# Fitting a helical minibinder to TssJ

How do you hold on to a surface where small nonpolar patches lie among charged side chains and loops? Covering the patches releases water, which helps, but covering a charge or a backbone polar group is costly unless the binder supplies a partner. That is the problem posed by this site on TssJ, a type VI secretion system lipoprotein from Alphaproteobacteria.

Here is the target: MTTILPILTRRATLAGLGTLALTAACGGPTGPGSVNLAMSASAGVNPGPDGSDRPLTLHILQLRGTAGFDAADPLALQDPATALGADLVKAETVTLAPGSSAEKALVLDPATTAVAVVAGYRNPAGKTTRAKAAVSPTGTASFTVTAGPGGVTMTPA

And here is our starting minibinder, 84 residues long: SMQENYRRFQQKERRYMRRFRRYLREYMEMKRREKESKDKDEKEKLKEAKRAFKKEYERFMDFEDDFQQFQIQFQQFQQQEQQQ

Every structure and outcome here is predicted, and none comes from measurement.

The binder presents two helices. Helix 1 lies along the target stretch from D73 to D79, while helix 2 runs from target L75 past R122 and R54 toward P55 and T95. Each trial mutates the best design so far, which we call the reference.

## Helix 1 and the patch around target L75

We begin with Y27I, replacing a helix 1 tyrosine that rests on target L75. Against the reference, Y27I likely loses on binding, and by a wide margin. The variant cannot be placed reliably on the target, so we have no new contacts to inspect. Perhaps a short, branched side chain cannot span the distance that the ring covers.

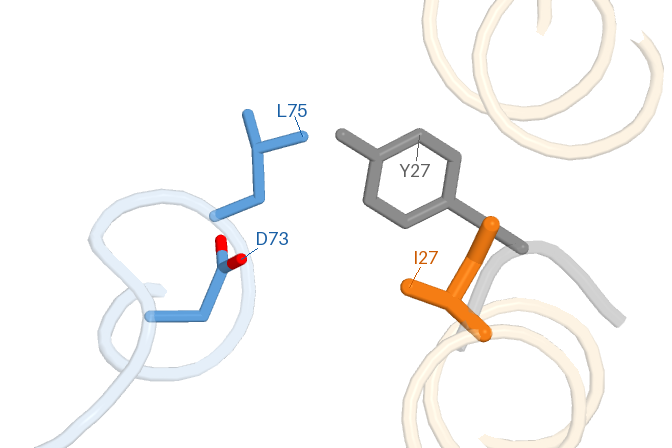
Y27I beside target D73 and L75, with the old side chain in gray, the new one in orange and target residues in blue. Here and below, any dashes link polar atoms that lie close in one sampled model; the description keeps to bonds found in a majority of the models.

Next is L24I, at a leucine touching target L75 and A76. If the binder takes on L24I, its engagement with the target will likely be enhanced. The isoleucine meets target A76 and T82, and the binder shifts: its Y27 reaches target D73, M28 moves to target A83, and F53 finds target A76, while K31 gives up its salt bridge to target D73. Moving the branch closer to the backbone seems to allow a better seating. L24I becomes part of the reference.

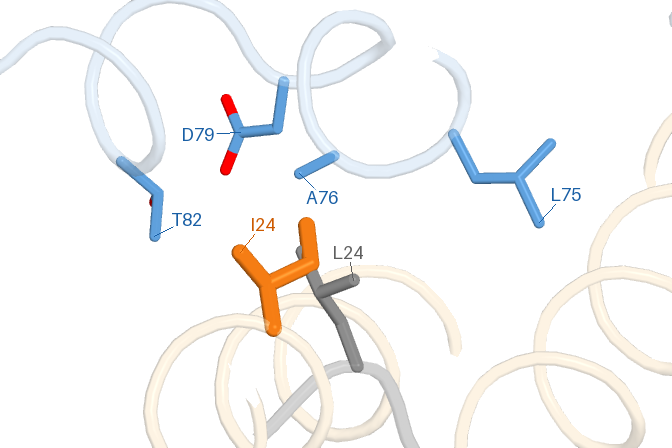
L24I among target L75, A76, D79 and T82.

Now take I24E/R25L. Binder I24 sits on target A76 and T82, and R25 only grazes that threonine. According to the prediction, this variant binds far worse than the reference. No dependable pose emerges. A carboxylate pressed against a small nonpolar patch is a plausible culprit, but this trial cannot separate the two mutations.

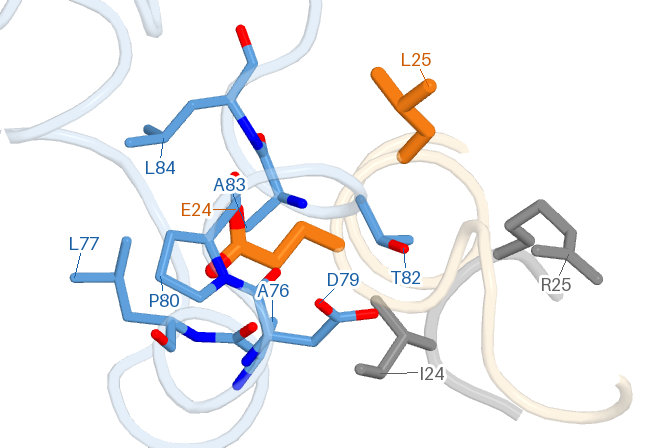
I24E/R25L laid onto the earlier pose, near target A76, D79, T82 and A83.

## The middle of the interface and its charged rim

On helix 2, M61V replaces a methionine lying against target R122. Carrying M61V, the modelled complex appears much less stable than the reference. Its arrangement is too uncertain to yield contacts. Valine has less reach than methionine and is less comfortable in a helix, and either could matter.

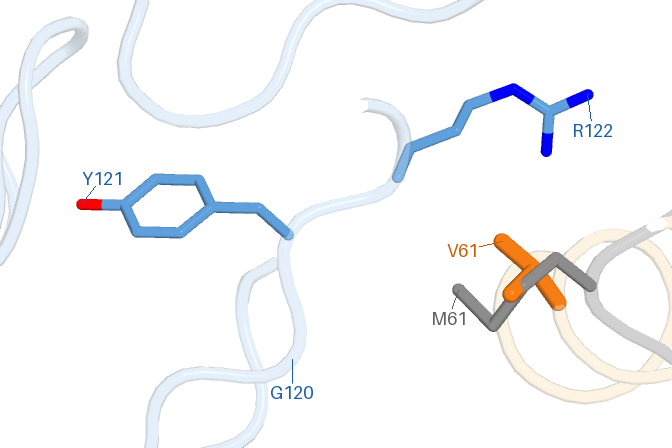
M61V beside target G120, Y121 and R122.

One turn away, we try Y57W. This tyrosine contacts target L75, Q78 and P124 and hydrogen bonds to the backbone of target Y121. The variant's predicted grip on the target is looser than before. Tryptophan keeps only the contact with target L75, which suggests that a larger ring cannot stand in for tyrosine's shape and hydroxyl.

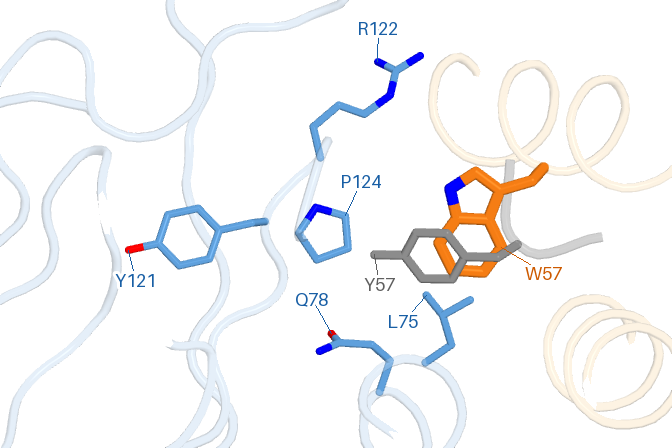
Y57W with target L75, Q78, Y121, R122 and P124.

Back on helix 1, we examine R21E, where the arginine leans on target D79 and forms a salt bridge with it. Predicted binding is sharply diminished. There is no trustworthy pose to read, but the mutation turns an attractive pair into two negative charges, so repulsion is the natural inference.

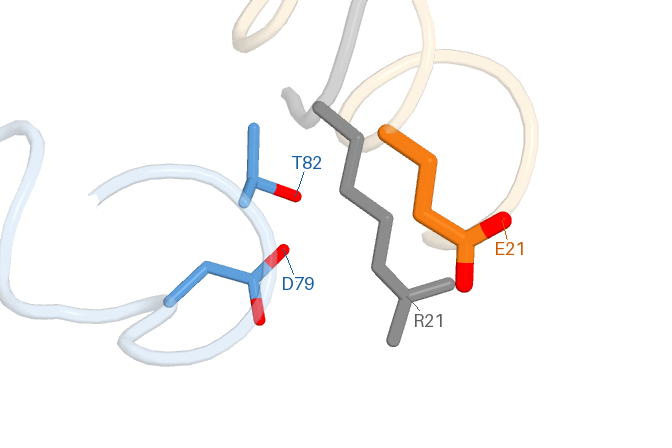
R21E laid onto the earlier pose, near target D79 and T82.

F53E changes a helix 2 phenylalanine that covers target L75 and A76. Against the reference, it likely loses heavily on binding. The glutamate finds no lasting partner, and helix 1 slips back toward its starting contacts, releasing target T82 and A83. Presumably this nonpolar patch offers a charge nothing in exchange for its water.

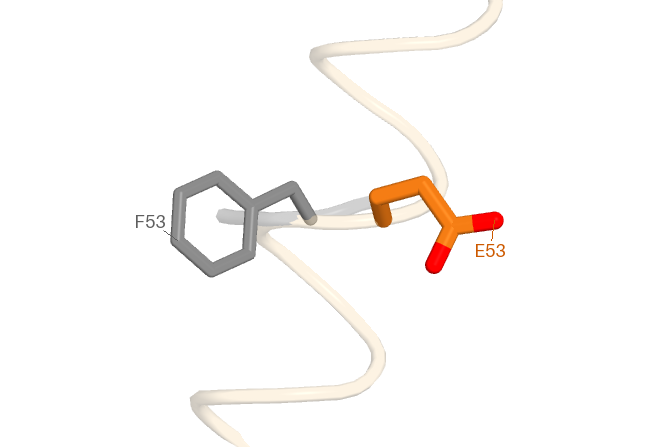
F53E, with the old binder laid onto the new pose and no target residue close enough to draw.

With Y57H we return to the tyrosine that spans target L75, Q78 and P124 and bonds to the target backbone at Y121. If the binder takes on histidine here, its engagement will likely be impaired. Once again only the contact with target L75 survives. Histidine can form hydrogen bonds, but it is probably too short to make this one.

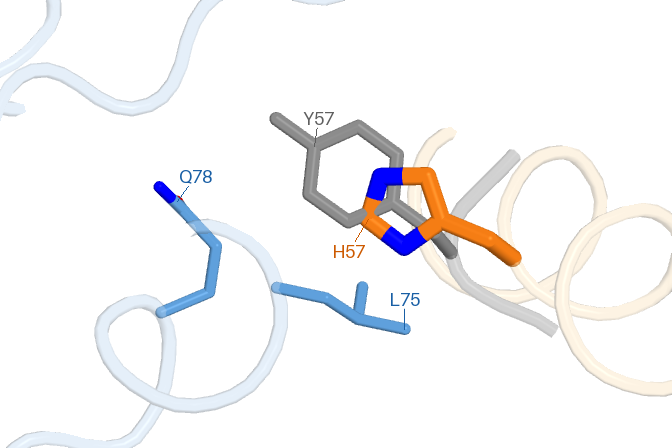
Y57H near target L75 and Q78, with the old binder laid onto the new pose.

R21M puts a neutral chain in place of the arginine paired with target D79. The prediction has this variant binding worse than the reference. Methionine touches target A76 and D79 but cannot form the salt bridge, and binder I24 trades target A76 and T82 for L75. Removing the charge costs less than reversing it, as we would expect if attraction to the aspartate matters.

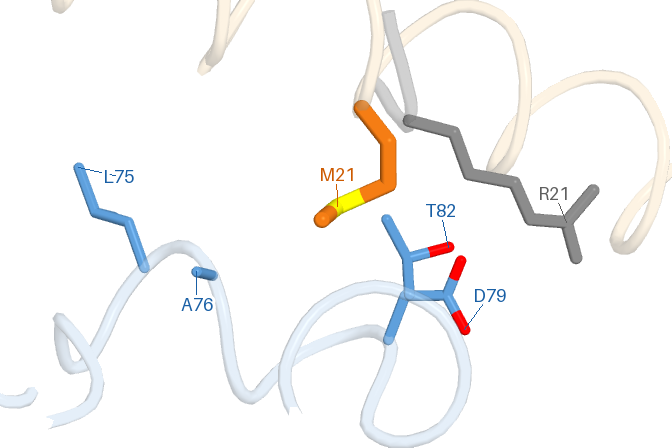
R21M among target L75, A76, D79 and T82.

## From the target's arginines across to helix 1

Further along helix 2 comes D65Q/I72L. Binder D65 forms salt bridges with target R54 and R122, while I72 has no consistent contact in the current reference. Carrying both mutations, the computed complex appears far more stable than the reference. Binder Q65 still lies against target R54, L72 has no steady partner in this comparison, and M61 gains target G120.

Notice that both salt bridges go, along with one from binder E58 to target R122, so the contacts do not readily explain the gain. Glutamine may be cheaper to bury than aspartate, and both new residues favor helices more than the old ones. We cannot credit either alone, and we carry both forward.

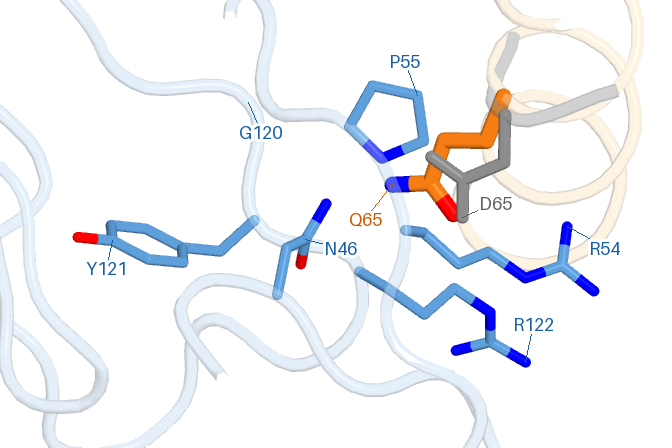
D65Q near target N46, R54, P55 and R122, with the old binder laid onto the new pose.

I24L/M61Q alters both helices, at an isoleucine on target A76 and T82 and a methionine on target G120. This variant's modelled grip is much looser than before. Yet the leucine keeps both partners and adds target D79, and the glutamine lies against target R122, so lost contact is a poor explanation. Undoing the earlier isoleucine gain may contribute, as may making position 61 polar.

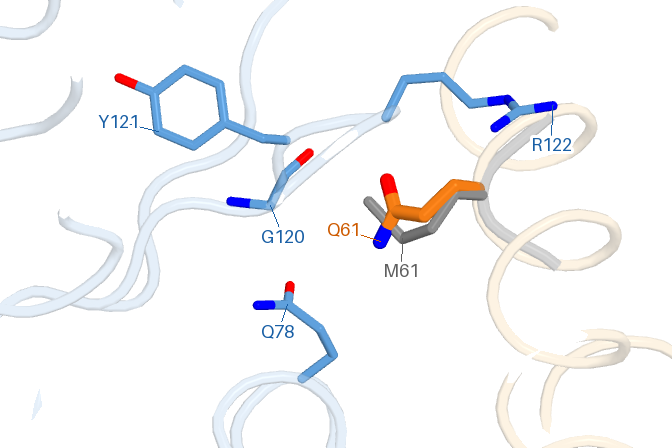
M61Q with target Q78, G120, Y121 and R122.

Here we examine Y57N, exchanging the ring that meets target L75, Q78, P124 and the Y121 backbone for a small amide. Binding is predicted to be greatly diminished. Asparagine holds no steady contact, and binder F53 loses target A76. Tryptophan and histidine kept target L75 and cost less against their own reference, so a ring seems to do part of the job, with tyrosine's geometry supplying the rest.

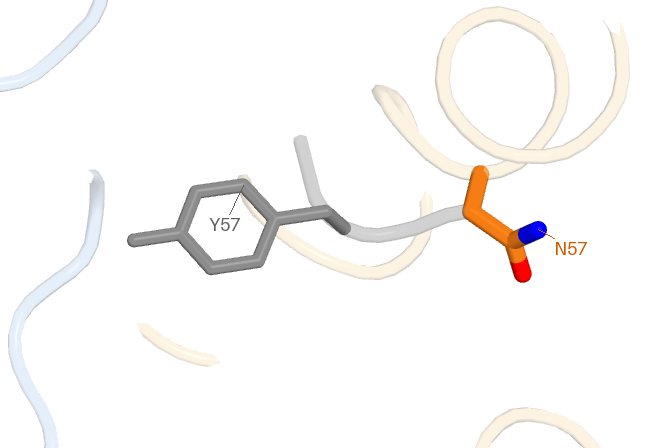
Y57N, with the old binder laid onto the new pose and no target residue within drawing range.

In I24F/E58D, the outgoing isoleucine touches target A76 and T82, and the glutamate touches target R122. Against the reference, the pair likely loses a great deal of binding. Phenylalanine keeps the same partners and aspartate even forms a salt bridge with target R122, but the binder moves, and its Y27 leaves target D73. The bulky ring may force that move, though the shorter acid could share the blame.

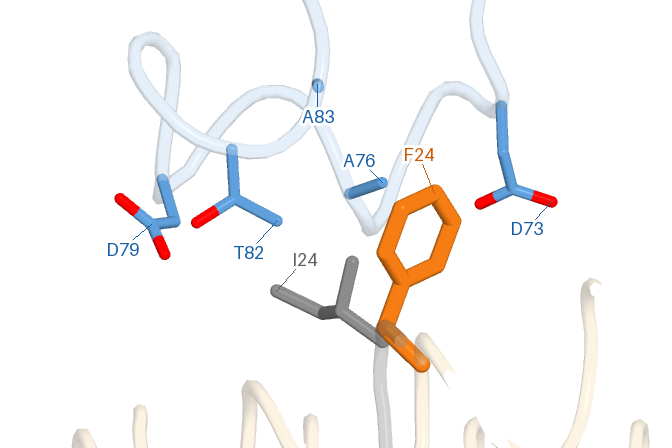
I24F among target D73, A76, D79, T82 and A83.

## Around the edges of the contact surface

E13H changes a helix 1 glutamate with no regular target partner. According to the prediction, the variant binds worse than the reference. Histidine touches target M1, the pose shifts, and binder R21 loses its salt bridge to target D79. A contact with the tip of the target chain probably does not repay that disturbance.

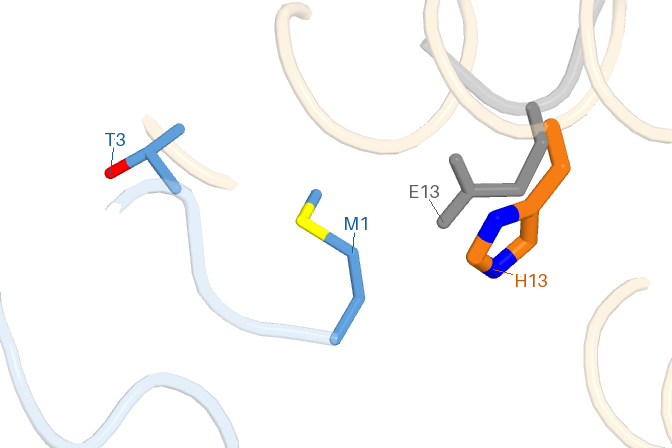
E13H near target M1 and T3.

F53L revisits the phenylalanine over target L75 and A76. With leucine there, the predicted complex appears more stable than the reference. Leucine touches only target L75, and binder M28 gains target T82, while a few other contacts lapse. The contacts alone do not settle why this helps. Recalling the glutamate result, we can infer that the position favors nonpolar character, with leucine perhaps fitting more easily than a ring. F53L joins the reference.

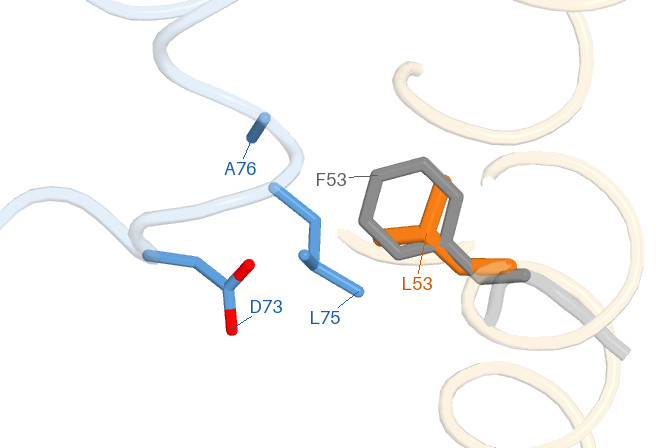
F53L beside target D73, L75 and A76.

Now R25L appears alone, at the arginine that just brushes target T82. The variant's grip is expected to be looser than before. Leucine does settle against that threonine, but on the other helix, binder M61 and Q65 lose target R122, and Q65 loses a hydrogen bond to the backbone of target N46. Closer contact on one helix may come at the other's expense.

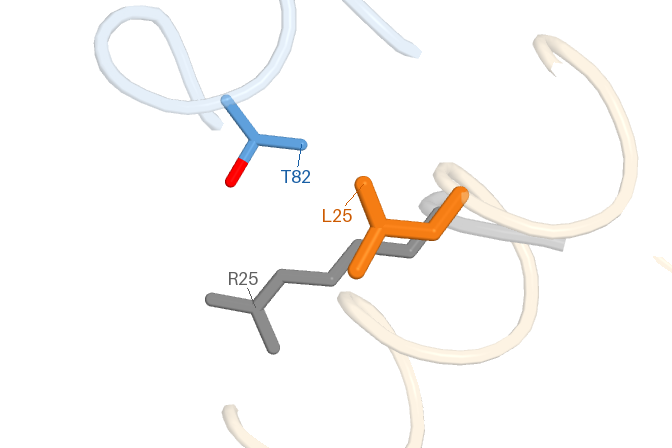
R25L next to target T82.

We turn to D62S, at an aspartate that forms a salt bridge with target R122. Computed binding is strongly diminished by it. Serine only skims target P49 and R122, and the binder shifts, with helix 1 leaving target T82 for L75. That charge pair plausibly helps to hold the whole binder in register.

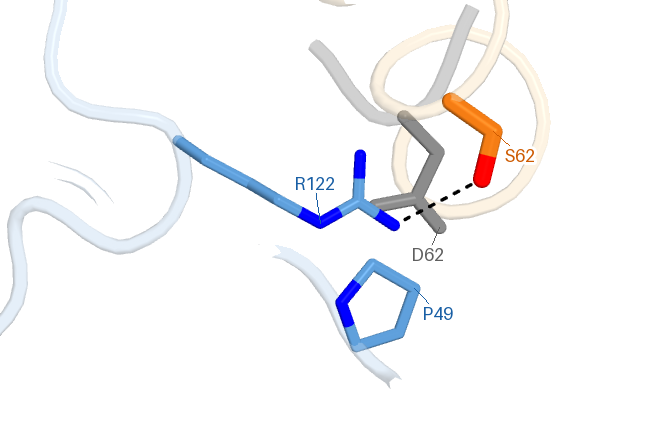
D62S with target P49 and R122.

## The whole interface

The best design carries L24I/F53L/D65Q/I72L. It is predicted to bind far better than the start, and its interface is modelled with confidence.

Here is its sequence: SMQENYRRFQQKERRYMRRFRRYIREYMEMKRREKESKDKDEKEKLKEAKRALKKEYERFMDFEQDFQQFQLQFQQFQQQEQQQ

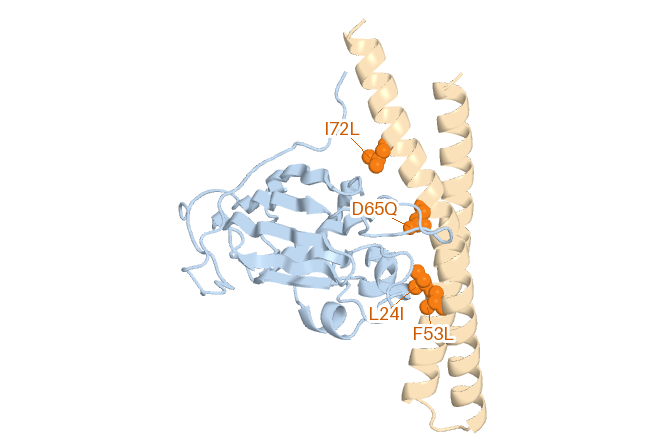
The final complex, with the target in pale blue, the binder in pale orange and the side chains of L24I/F53L/D65Q/I72L as orange spheres.

So what does TssJ want from a binder? At the center, the predictions favor tyrosine at position 57, with its ring on target L75, Q78 and P124 and a hydrogen bond to the target backbone at Y121. Around it they favor medium-sized nonpolar side chains: isoleucine at 24 on target A76 and T82, leucine at 53 on target L75, and methionine at 61 along target R122. Tyrosine at 27, against target D73, is preferred to isoleucine.

They also favor two charge pairs, binder R21 with target D79 and binder D62 with target R122. Glutamine at 65 and leucine at 72 are supported only together. In the final model, the glutamine bonds to the backbone of target N46, and the leucine rests on target P55, T95 and A97.

The predictions argue against putting an acid on the nonpolar patch or opposite target D79, shortening the side chains at 27, 57, 61 or 62, and adding peripheral contacts that unsettle the rest of the interface.